The target is a bacterial Uma2 family endonuclease.

Target sequence: MGLAYSEKYTVDDHSLWEGDWELVHGEAYAMSPSPLYDHQYTSGKIFRQLDEQLDDCSQCHAVIETDVEFSDNTVVRPDCMVICYEPEDKLIKAPEIVFEVISKSTAKRDEILKFDLYQNEAVKFYTLVYPEHKKAKLYQLIDFKYKKIGDFSDESYSFDLVDCEIQFDFGFIWRR

Starting minibinder sequence: EIKFTKEQLQALFAAHDVAAQENAEKLYEALDEDDNGPAYKYYDEQLIIYTEIRSLLREAEEQ

Structure prediction before any mutation:
């Protein structure tokens, strides 16, 4: 069914809802209430590595599963991210790095909808992580467009932040 | 110079999203077969085209 009509919502509307929801340009998207083990395992391993390497970085912080409010009609909750500013009650500025851990049921949103969103909001690095396949796709924002850096499974990549560097080893995030 | 009504843009978004959904599903199937094979590479490249089209539709909507 190709109905064009959809209800449009604001962040104020979103704040009143029960359950876990994302809002992208006024359109509501339900989040999984109970992610599977591989998703949570992989997310946790990503966060651990980011957090450990940022211990000595005063300007950047690793963050998990926290809402980012990009505008009055857009709020999302990335699986893992790095922000390079002082956080307040709400996160309202673009992260430097976003990791989304992909499941079969969420692939379209993360690969198309959020890809476009993060590009337009100037998120500098976007990593799509596929636990079932032990593969990640890494994109870097260059001239306002994401350019694919590569596919990663057990390789390393250096995320150069303003005053910090993260040497990220993709081989350490997969379930054994 | 081509302009769309709001209804035409909504229909274009809906058609685009259906095609993009099919591409995303085929990409995931291609990963299952060979995560570095030609099918994977084809559908991965097609996703970029779909994101570019969606960006153009959003720009047209904001006029």
């Amino acid at each position: 069914m190709g109905l064009a009509y959809s209800e449009k919502y604001t962040v104020d509307d979103h704040s009143l809802w029960e359950g876990d929801w994302e809002l992208v340009h006024g359109e509501a998207y339900a989040m999984s209430p109970s992610p599977l083990y591989d998703h949570q395992y992989t997310s946790g391993k990503i966060f651990r590595q980011l957090d450990e390497q940022l211990d000595d970085c005063s300007q950047c912080h690793a963050v998990i599963e926290t809402d980012v409010e990009f505008s009055d009609n857009t709020v999302v909750r990335p699986d893992c991210m790095v922000i390079c500013y002082e956080p307040e009650d709400k996160l309202i500025k673009a992260p430097e790095i976003v990791f989304e851990v992909i499941s079969k049921s969420t692939a379209k949103r993360d690969e198309i909808l959020k890809f476009d969103l993060y590009q337009n909001e100037a998120v500098k690095f976007y990593t799509l992580v596929y636990p079932e396949h032990k593969k990640a796709k890494l994109y870097q924002l260059i001239d306002f467009k994401y350019k694919k850096i590569g596919d990663f499974s057990d390789e390393s990549y250096s995320f150069d932040l303003v005053d910090c560097e993260i040497q990220f080893d993709f081989g350490f995030i997969w379930r054994r | 110079e081509i302009k769309f009504t709001k209804e035409q843009l909504q229909a274009l978004f809906a058609a685009h999203d259906v095609a993009a959904q099919e591409n995303a599903e085929k990409l995931y199937e291609a990963l299952d077969e060979d995560d570095n094979g030609p099918a994977y590479k084809y559908y991965d490249e097609q996703l970029i085209i779909y994101t570019e089209i969606r960006s153009l539709l959003r720009e047209a909507e904001e006029q």

All structures and binding effects described here are computed predictions, and none comes from an experiment.

## Mutant 1: L31D

L31D sharply lowers predicted affinity relative to the starting design. Leu31, in the binder's first helix, rests against the target's Tyr130 and His133, whereas the aspartate mutant cannot be placed reliably. A short, charged side chain is probably a poor substitute for leucine against these rings. The starting sequence remains the working design.

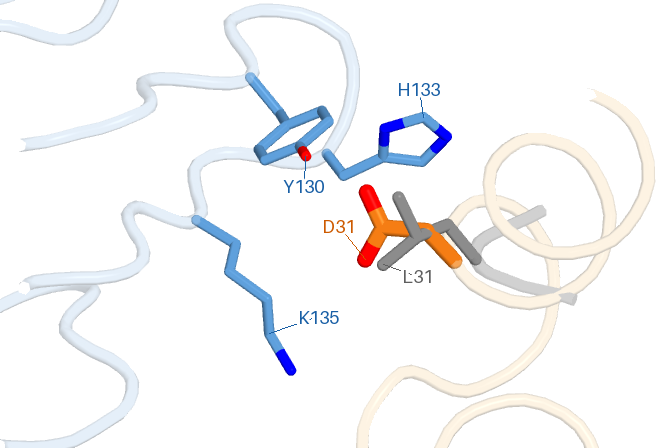
L31D laid onto the earlier pose, with the old side chain gray, the new one orange, and target residues Tyr130, His133 and Lys135 blue. Each close-up shows one of several predicted models, with close polar atoms joined by dashes; some don't hold up in repeat predictions, and the text doesn't count them.

## Mutant 2: D44E

D44E underperforms in silico and is set aside. Asp44, in the binder's second helix, forms salt bridges with the target's Lys137 and Lys148. Glutamate preserves the charge, yet no dependable binding mode emerges. Its extra methylene may carry the carboxylate beyond the best position for pairing.

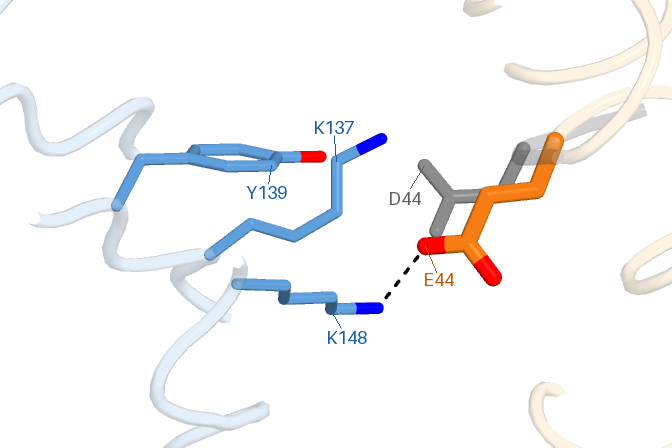
D44E beside target residues Lys137, Tyr139 and Lys148.

## Mutant 3: Y40W

Y40W is predicted to be strongly deleterious and is not kept. The binder's Tyr40, in the second helix, lies against target Asp151 and hydrogen-bonds to it and to Lys148. With tryptophan the model of the complex becomes uncertain, plausibly because the bulkier indole lacks tyrosine's hydroxyl, which can both donate and accept hydrogen bonds.

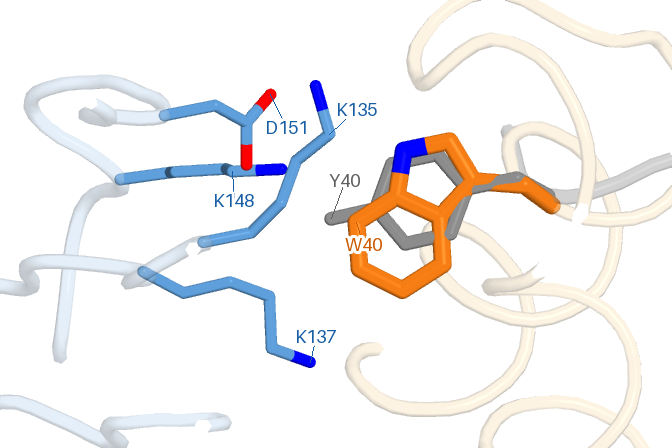
Y40W with target residues Lys135, Lys137, Lys148 and Asp151.

## Mutant 4: D35K

With D35K, predicted affinity increases. Asp35, in the loop between the binder's helices, touches the target's Lys135 and hydrogen-bonds to it through the backbone. Lysine keeps these contacts, leans on target His133, and hydrogen-bonds to the backbone of His133 and Lys134. Nearby, the binder's Asn36 gains a hydrogen bond to target Lys135, and binder Tyr40 settles against the same residue.

Placing lysine beside other lysines might seem unfavorable, but its reach and its ability to donate to backbone carbonyls appear to outweigh any repulsion. This mutant becomes the working design.

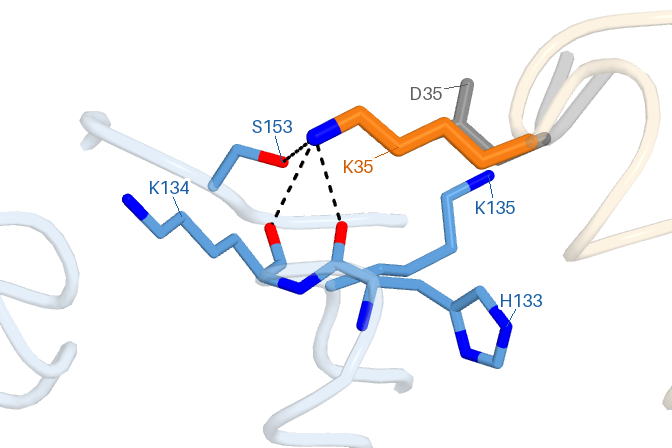
D35K alongside target residues His133, Lys134 and Lys135.

## Mutant 5: K35W

K35W underperforms the working design in silico. Tryptophan in the binder's loop retains the contacts with target Lys135 but gives up those with His133 and Lys134. The binder's Leu31 now reaches target Lys135, while binder Asn36 loses its hydrogen bond there. A broad ring apparently cannot replace this polar network, and lysine stays.

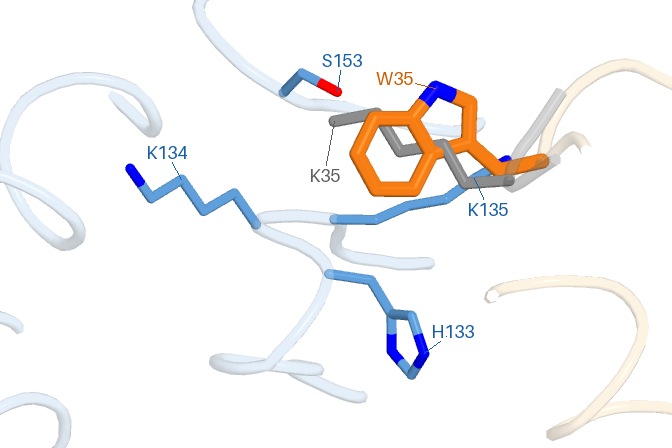
K35W near target residues His133, Lys134 and Lys135.

## Mutant 6: D32S

D32S is predicted to be neutral. Asp32, in the binder's first helix, hydrogen-bonds to target His133 but sits near the like charge of Glu132. Serine keeps the bond and removes the repulsion, although binder Lys35 no longer rests against target His133. These effects may cancel, or each may be small. The working design retains aspartate.

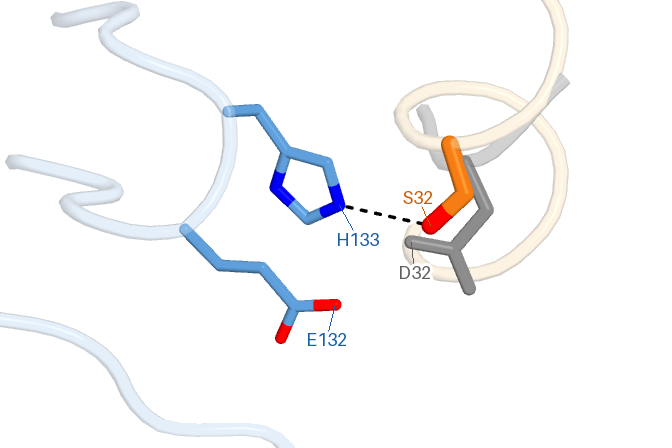
D32S with target residues Glu132 and His133.

## Mutant 7: L31D

L31D, now made in the design carrying D35K, causes a large decrease in predicted affinity. Leucine's contacts with target Tyr130 and His133 again give way to an unresolved binding mode. The added loop contacts do not seem to compensate for losing this hydrophobic side chain, so the binder keeps Leu31.

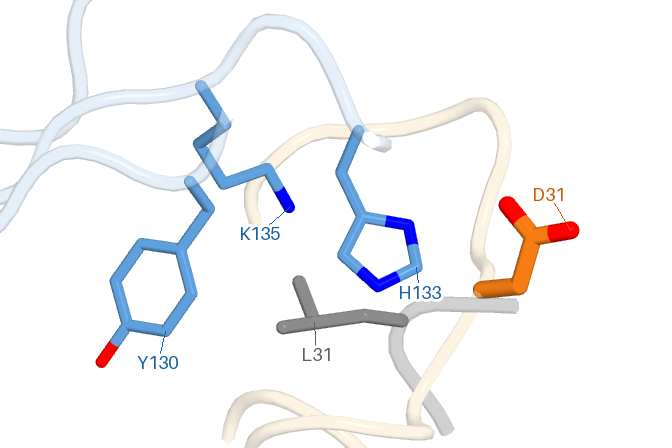
L31D beside target residues Tyr130, His133 and Lys135.

## Mutant 8: D17E, D44H, R58H

Together, D17E, D44H and R58H are predicted to be highly deleterious, and none is retained. In the working design, first-helix Asp17 makes a backbone hydrogen bond to target Lys108. On the second helix, Asp44 pairs with target Lys137 and Lys148, while Arg58 touches target His25 and pairs with Asp116.

The mutant has no trustworthy placement. Mostly uncharged histidines would be expected to forfeit the salt bridges, but the individual effects cannot be separated.

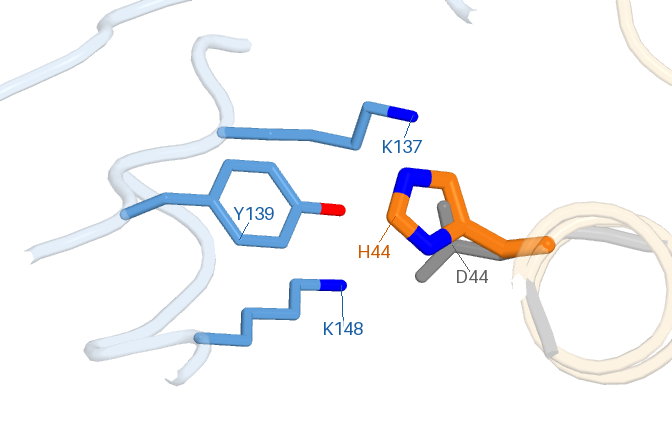
D44H laid onto the earlier pose, with target residues Lys137, Tyr139 and Lys148.

## Mutant 9: A24Q, L27Y, Y28S

The combination of A24Q, L27Y and Y28S underperforms by a wide margin in silico and is dropped. All lie in the binder's first helix, where Ala24 meets target Lys108 and Leu27 only grazes the target. Binder Tyr28 spreads across target Ser103, Lys104, Glu132 and His133, hydrogen-bonding to Glu132. No convincing complex is obtained for the mutant. Removal of the aromatic ring, crowding at the other positions, or both could be responsible.

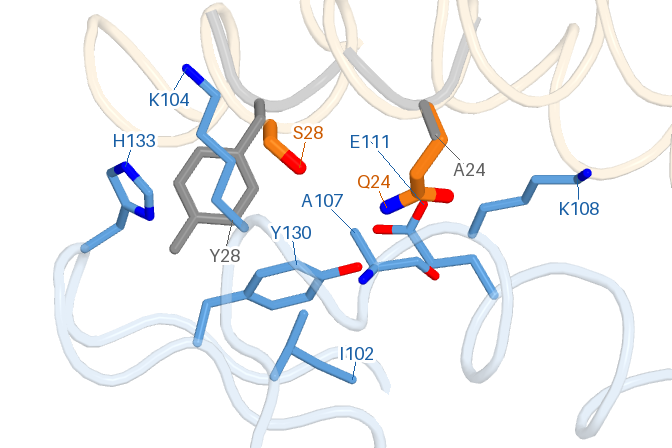
Y28S and A24Q laid onto the earlier pose, near target residues Lys104, Ala107, Lys108 and His133.

## Mutant 10: Q10M

Q10M leaves predicted affinity essentially unchanged. Gln10, in the binder's first helix, has no persistent partner, while methionine reaches the target's Tyr5. This nonpolar contact lies outside the main site and appears to add little. The mutation is not carried forward.

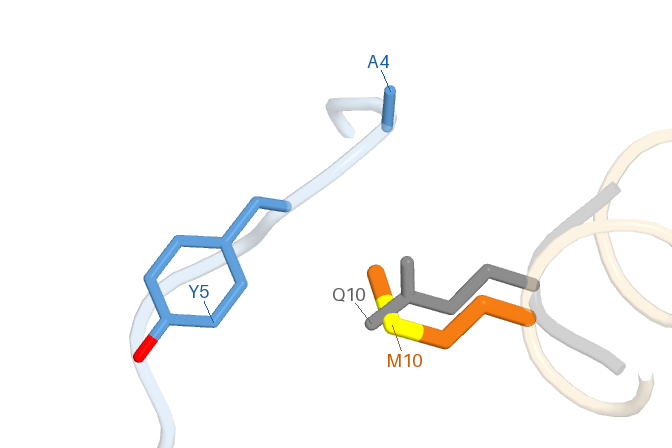
Q10M with target residues Ala4 and Tyr5.

## Mutant 11: Y28Q, L31P, K35H

Predicted affinity falls steeply with Y28Q, L31P and K35H, leaving the working design unchanged. The binder's Tyr28, Leu31 and Lys35 all converge on target His133, and without them the binder's position is uncertain. Glutamine removes a ring, proline tends to disrupt helices, and histidine lacks lysine's reach. Any of these could contribute.

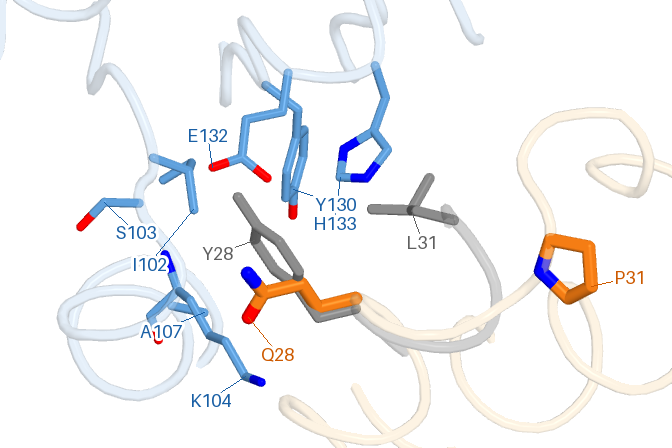
Y28Q and L31P laid onto the earlier pose, near target residues Ser103, Lys104, Tyr130, Glu132 and His133.

## Mutant 12: Q10T, L31I, T51Y

The mutant carrying Q10T, L31I and T51Y greatly underperforms in silico and is discarded. Binder Gln10 has no stable contact to lose, but Leu31 lies against target Tyr130 and His133, and second-helix Thr51 against target Ile112 and Phe115. The mutant yields no reliable geometry. Isoleucine's different branching or tyrosine's bulk may spoil the fit, though neither is tested alone.

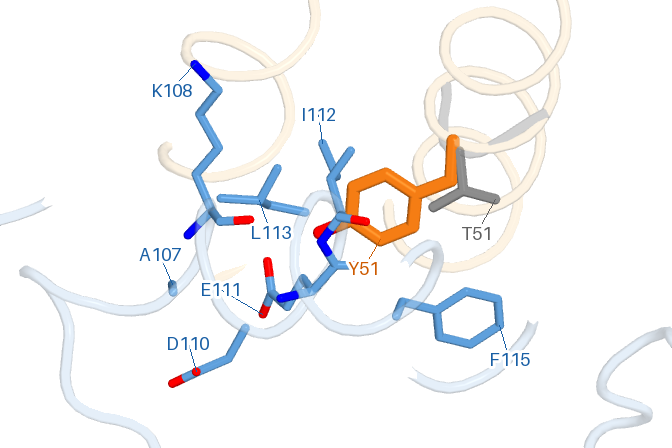
T51Y laid onto the earlier pose, near target residues Glu111, Ile112, Leu113 and Phe115.

## Mutant 13: A24E

A24E is predicted to be severely deleterious, so alanine stays. Ala24, in the binder's first helix, sits against target Lys108. Glutamate could in principle pair with that lysine, but no well-defined complex results. The space may be too tight for a long side chain, and the target's nearby Glu111 could repel an acid.

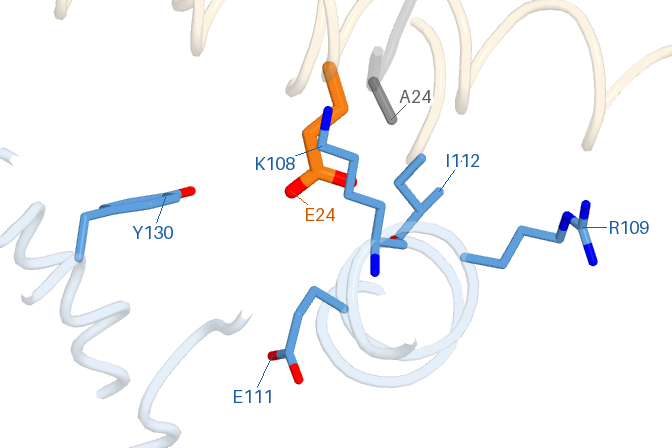
A24E among target residues Lys108, Glu111, Ile112 and Tyr130.

## Mutant 14: A20I, K35D, N36D

Combining A20I, K35D and N36D markedly decreases predicted affinity, and the set is not adopted. In the binder's first helix, Ile20 makes fuller contact with target Ile112 than alanine does, although binder Thr51 loses its own contact there. In the loop, Asp35 lacks lysine's bonds to the backbone of target His133 and Lys134, and Asp36 lacks asparagine's bond to target Lys135. The depleted loop network is a plausible cause, but A20I may share the cost.

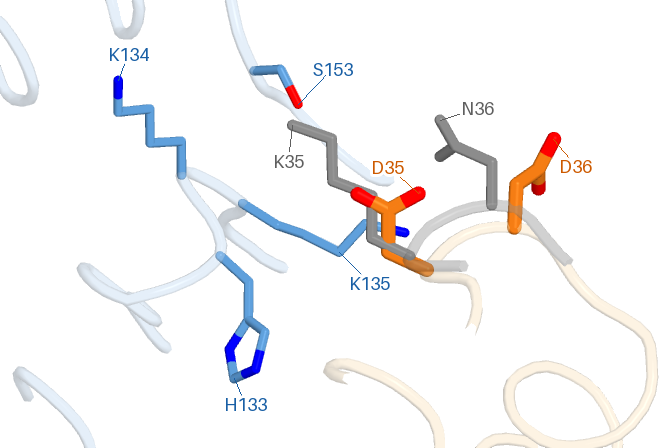
K35D and N36D with target residues His133, Lys134, Lys135 and Ser153.

## Mutant 15: T51V

T51V outperforms the working design in silico. Valine preserves threonine's contacts from the binder's second helix to target Ile112 and Phe115, and also reaches Asp116. Elsewhere, binder Ala20 comes to rest on target Lys108, and binder Arg54 on target Leu113.

Exchanging a hydroxyl for a methyl group barely alters size, so the gain probably reflects a better match to this largely hydrophobic patch. T51V joins D35K in the working design.

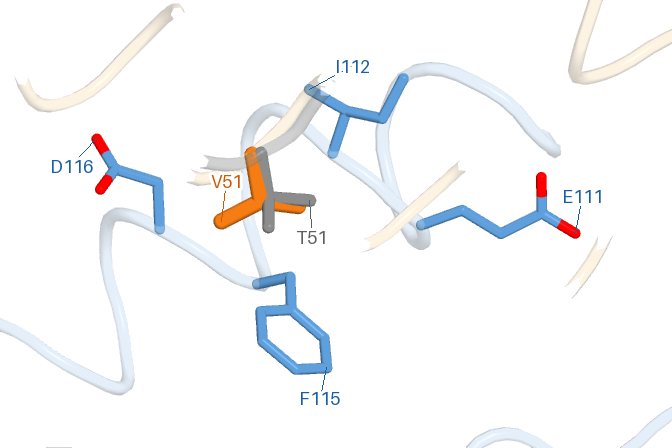
T51V beside target residues Glu111, Ile112, Phe115 and Asp116.

## Mutant 16: Q21E, K35D, Y40E

With Q21E, K35D and Y40E, predicted affinity decreases, and the working design stands. Each new binder acid finds a salt bridge: first-helix Glu21 with target Lys108, Asp35 with target Lys135, and Glu40 with target Lys135 and Lys137. However, the side-chain hydrogen bonds of binder Lys35 and Tyr40 disappear, and Glu40 lies near the target's acidic Asp151. Ion pairs must repay the cost of shedding water, and here they seem not to offset what is lost.

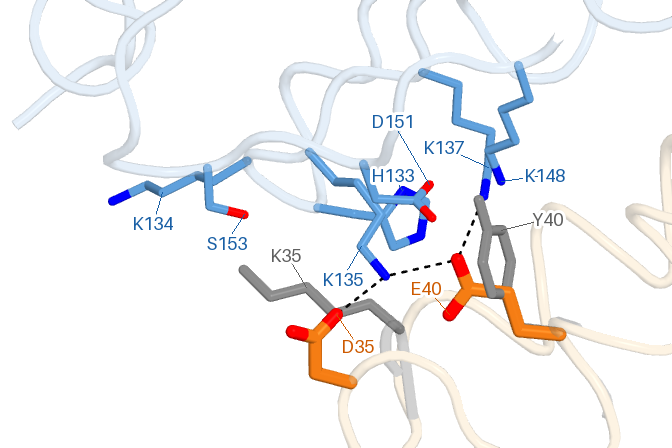
Y40E and K35D near target residues His133, Lys135, Lys137, Lys148 and Asp151.

## Mutant 17: A24S, L47S, Y50W

As a group, A24S, L47S and Y50W are predicted to be beneficial. The binder's Ser24 keeps alanine's contact with target Lys108, adds Ala107, and hydrogen-bonds to Glu111. Binder Ala20 also gains contact with target Ile112. On the second helix, Ser47 only skims target Glu111 and Ile112, against which leucine fits closely, and Trp50 makes lighter contact with target Ile112 than tyrosine does.

A small hydrogen-bond donor at binder position 24 is an attractive explanation, consistent with the poor showing of the mutants bearing glutamate or glutamine there. No mutant isolates it, however, and all three mutations enter the working design together.

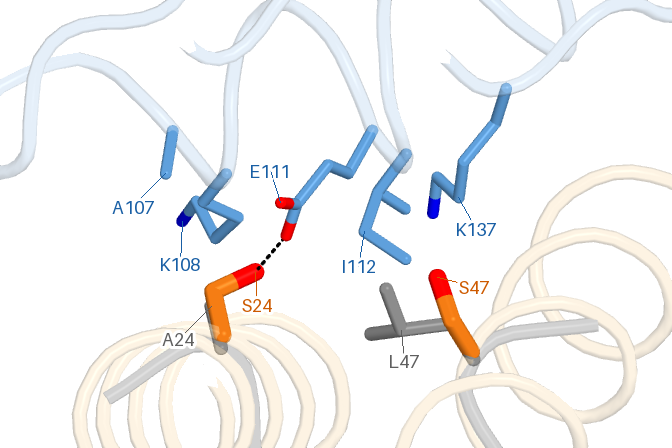
A24S and L47S with target residues Ala107, Lys108, Glu111 and Ile112.

## Mutant 18: S55H

S55H brings a large drop in predicted affinity and is not kept. Ser55, in the binder's second helix, lightly brushes target Asp116, whereas histidine is modelled against target Phe144, outside the usual site. This suggests that the larger side chain fits the original arrangement poorly and the binder shifts.

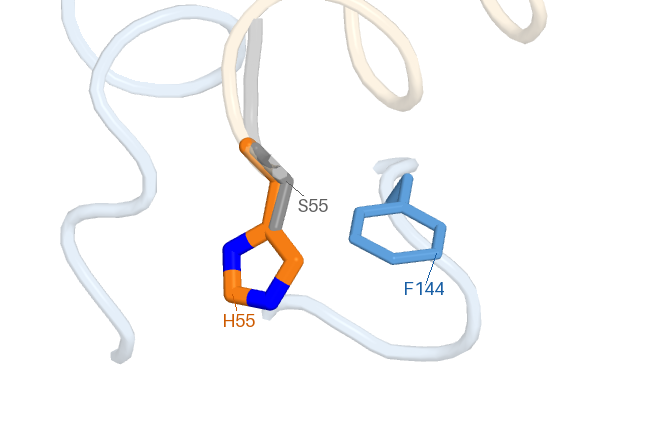
S55H beside target residue Phe144, with the old binder laid onto the new pose.

## Mutant 19: V51I

V51I underperforms in silico, and valine is retained. Isoleucine at this second-helix position meets the same target residues, Ile112, Phe115 and Asp116, but binder Ile48 loses contact with target Tyr139. The local contacts do not explain the decrease, though the extra carbon may nudge the helix outward.

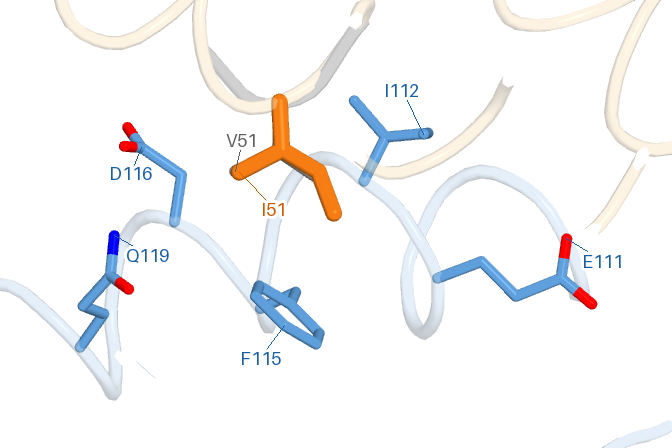
V51I among target residues Ile112, Phe115, Asp116 and Gln119.

## What the predictions favor

The best design overall is mutant 17, which carries A24S, D35K, L47S, Y50W and T51V. It far outperforms the starting design in silico, and its interface is modelled with confidence.

Final sequence: EIKFTKEQLQALFAAHDVAAQENSEKLYEALDEDKNGPAYKYYDEQSIIWVEIRSLLREAEEQ

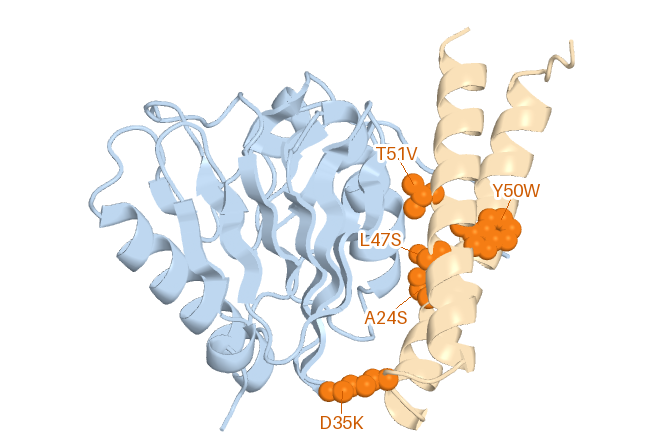
The final complex, with the target pale blue, the binder pale orange, and side chains that differ from the start shown as orange spheres.

On the binder's first helix, the predictions favor hydrophobic Leu31 against target Tyr130 and His133, and a small residue at position 24, where serine can bond to target Glu111. Binder Tyr28 supplies a broad aromatic contact, although it is replaced only in combination with other mutations. In the loop, the preference is for Lys35, which reaches the backbone of target His133 and Lys134, with binder Asn36 bonding to target Lys135.

On the second helix, the models favor Tyr40 for hydrogen bonds to target Lys148 and Asp151, the short acid Asp44 opposite target Lys137 and Lys148, and compact, nonpolar Val51 against target Ile112 and Phe115. Binder Arg58 extends the interface through a salt bridge with target Asp116.

The predictions argue against acids at binder positions 24 and 31, against larger side chains at 40, 44, 51 and 55, and against trading established hydrogen bonds for extra salt bridges. Although this target surface is rich in lysines, predicted affinity appears to depend more on side-chain size and hydrogen-bond geometry than on added negative charge.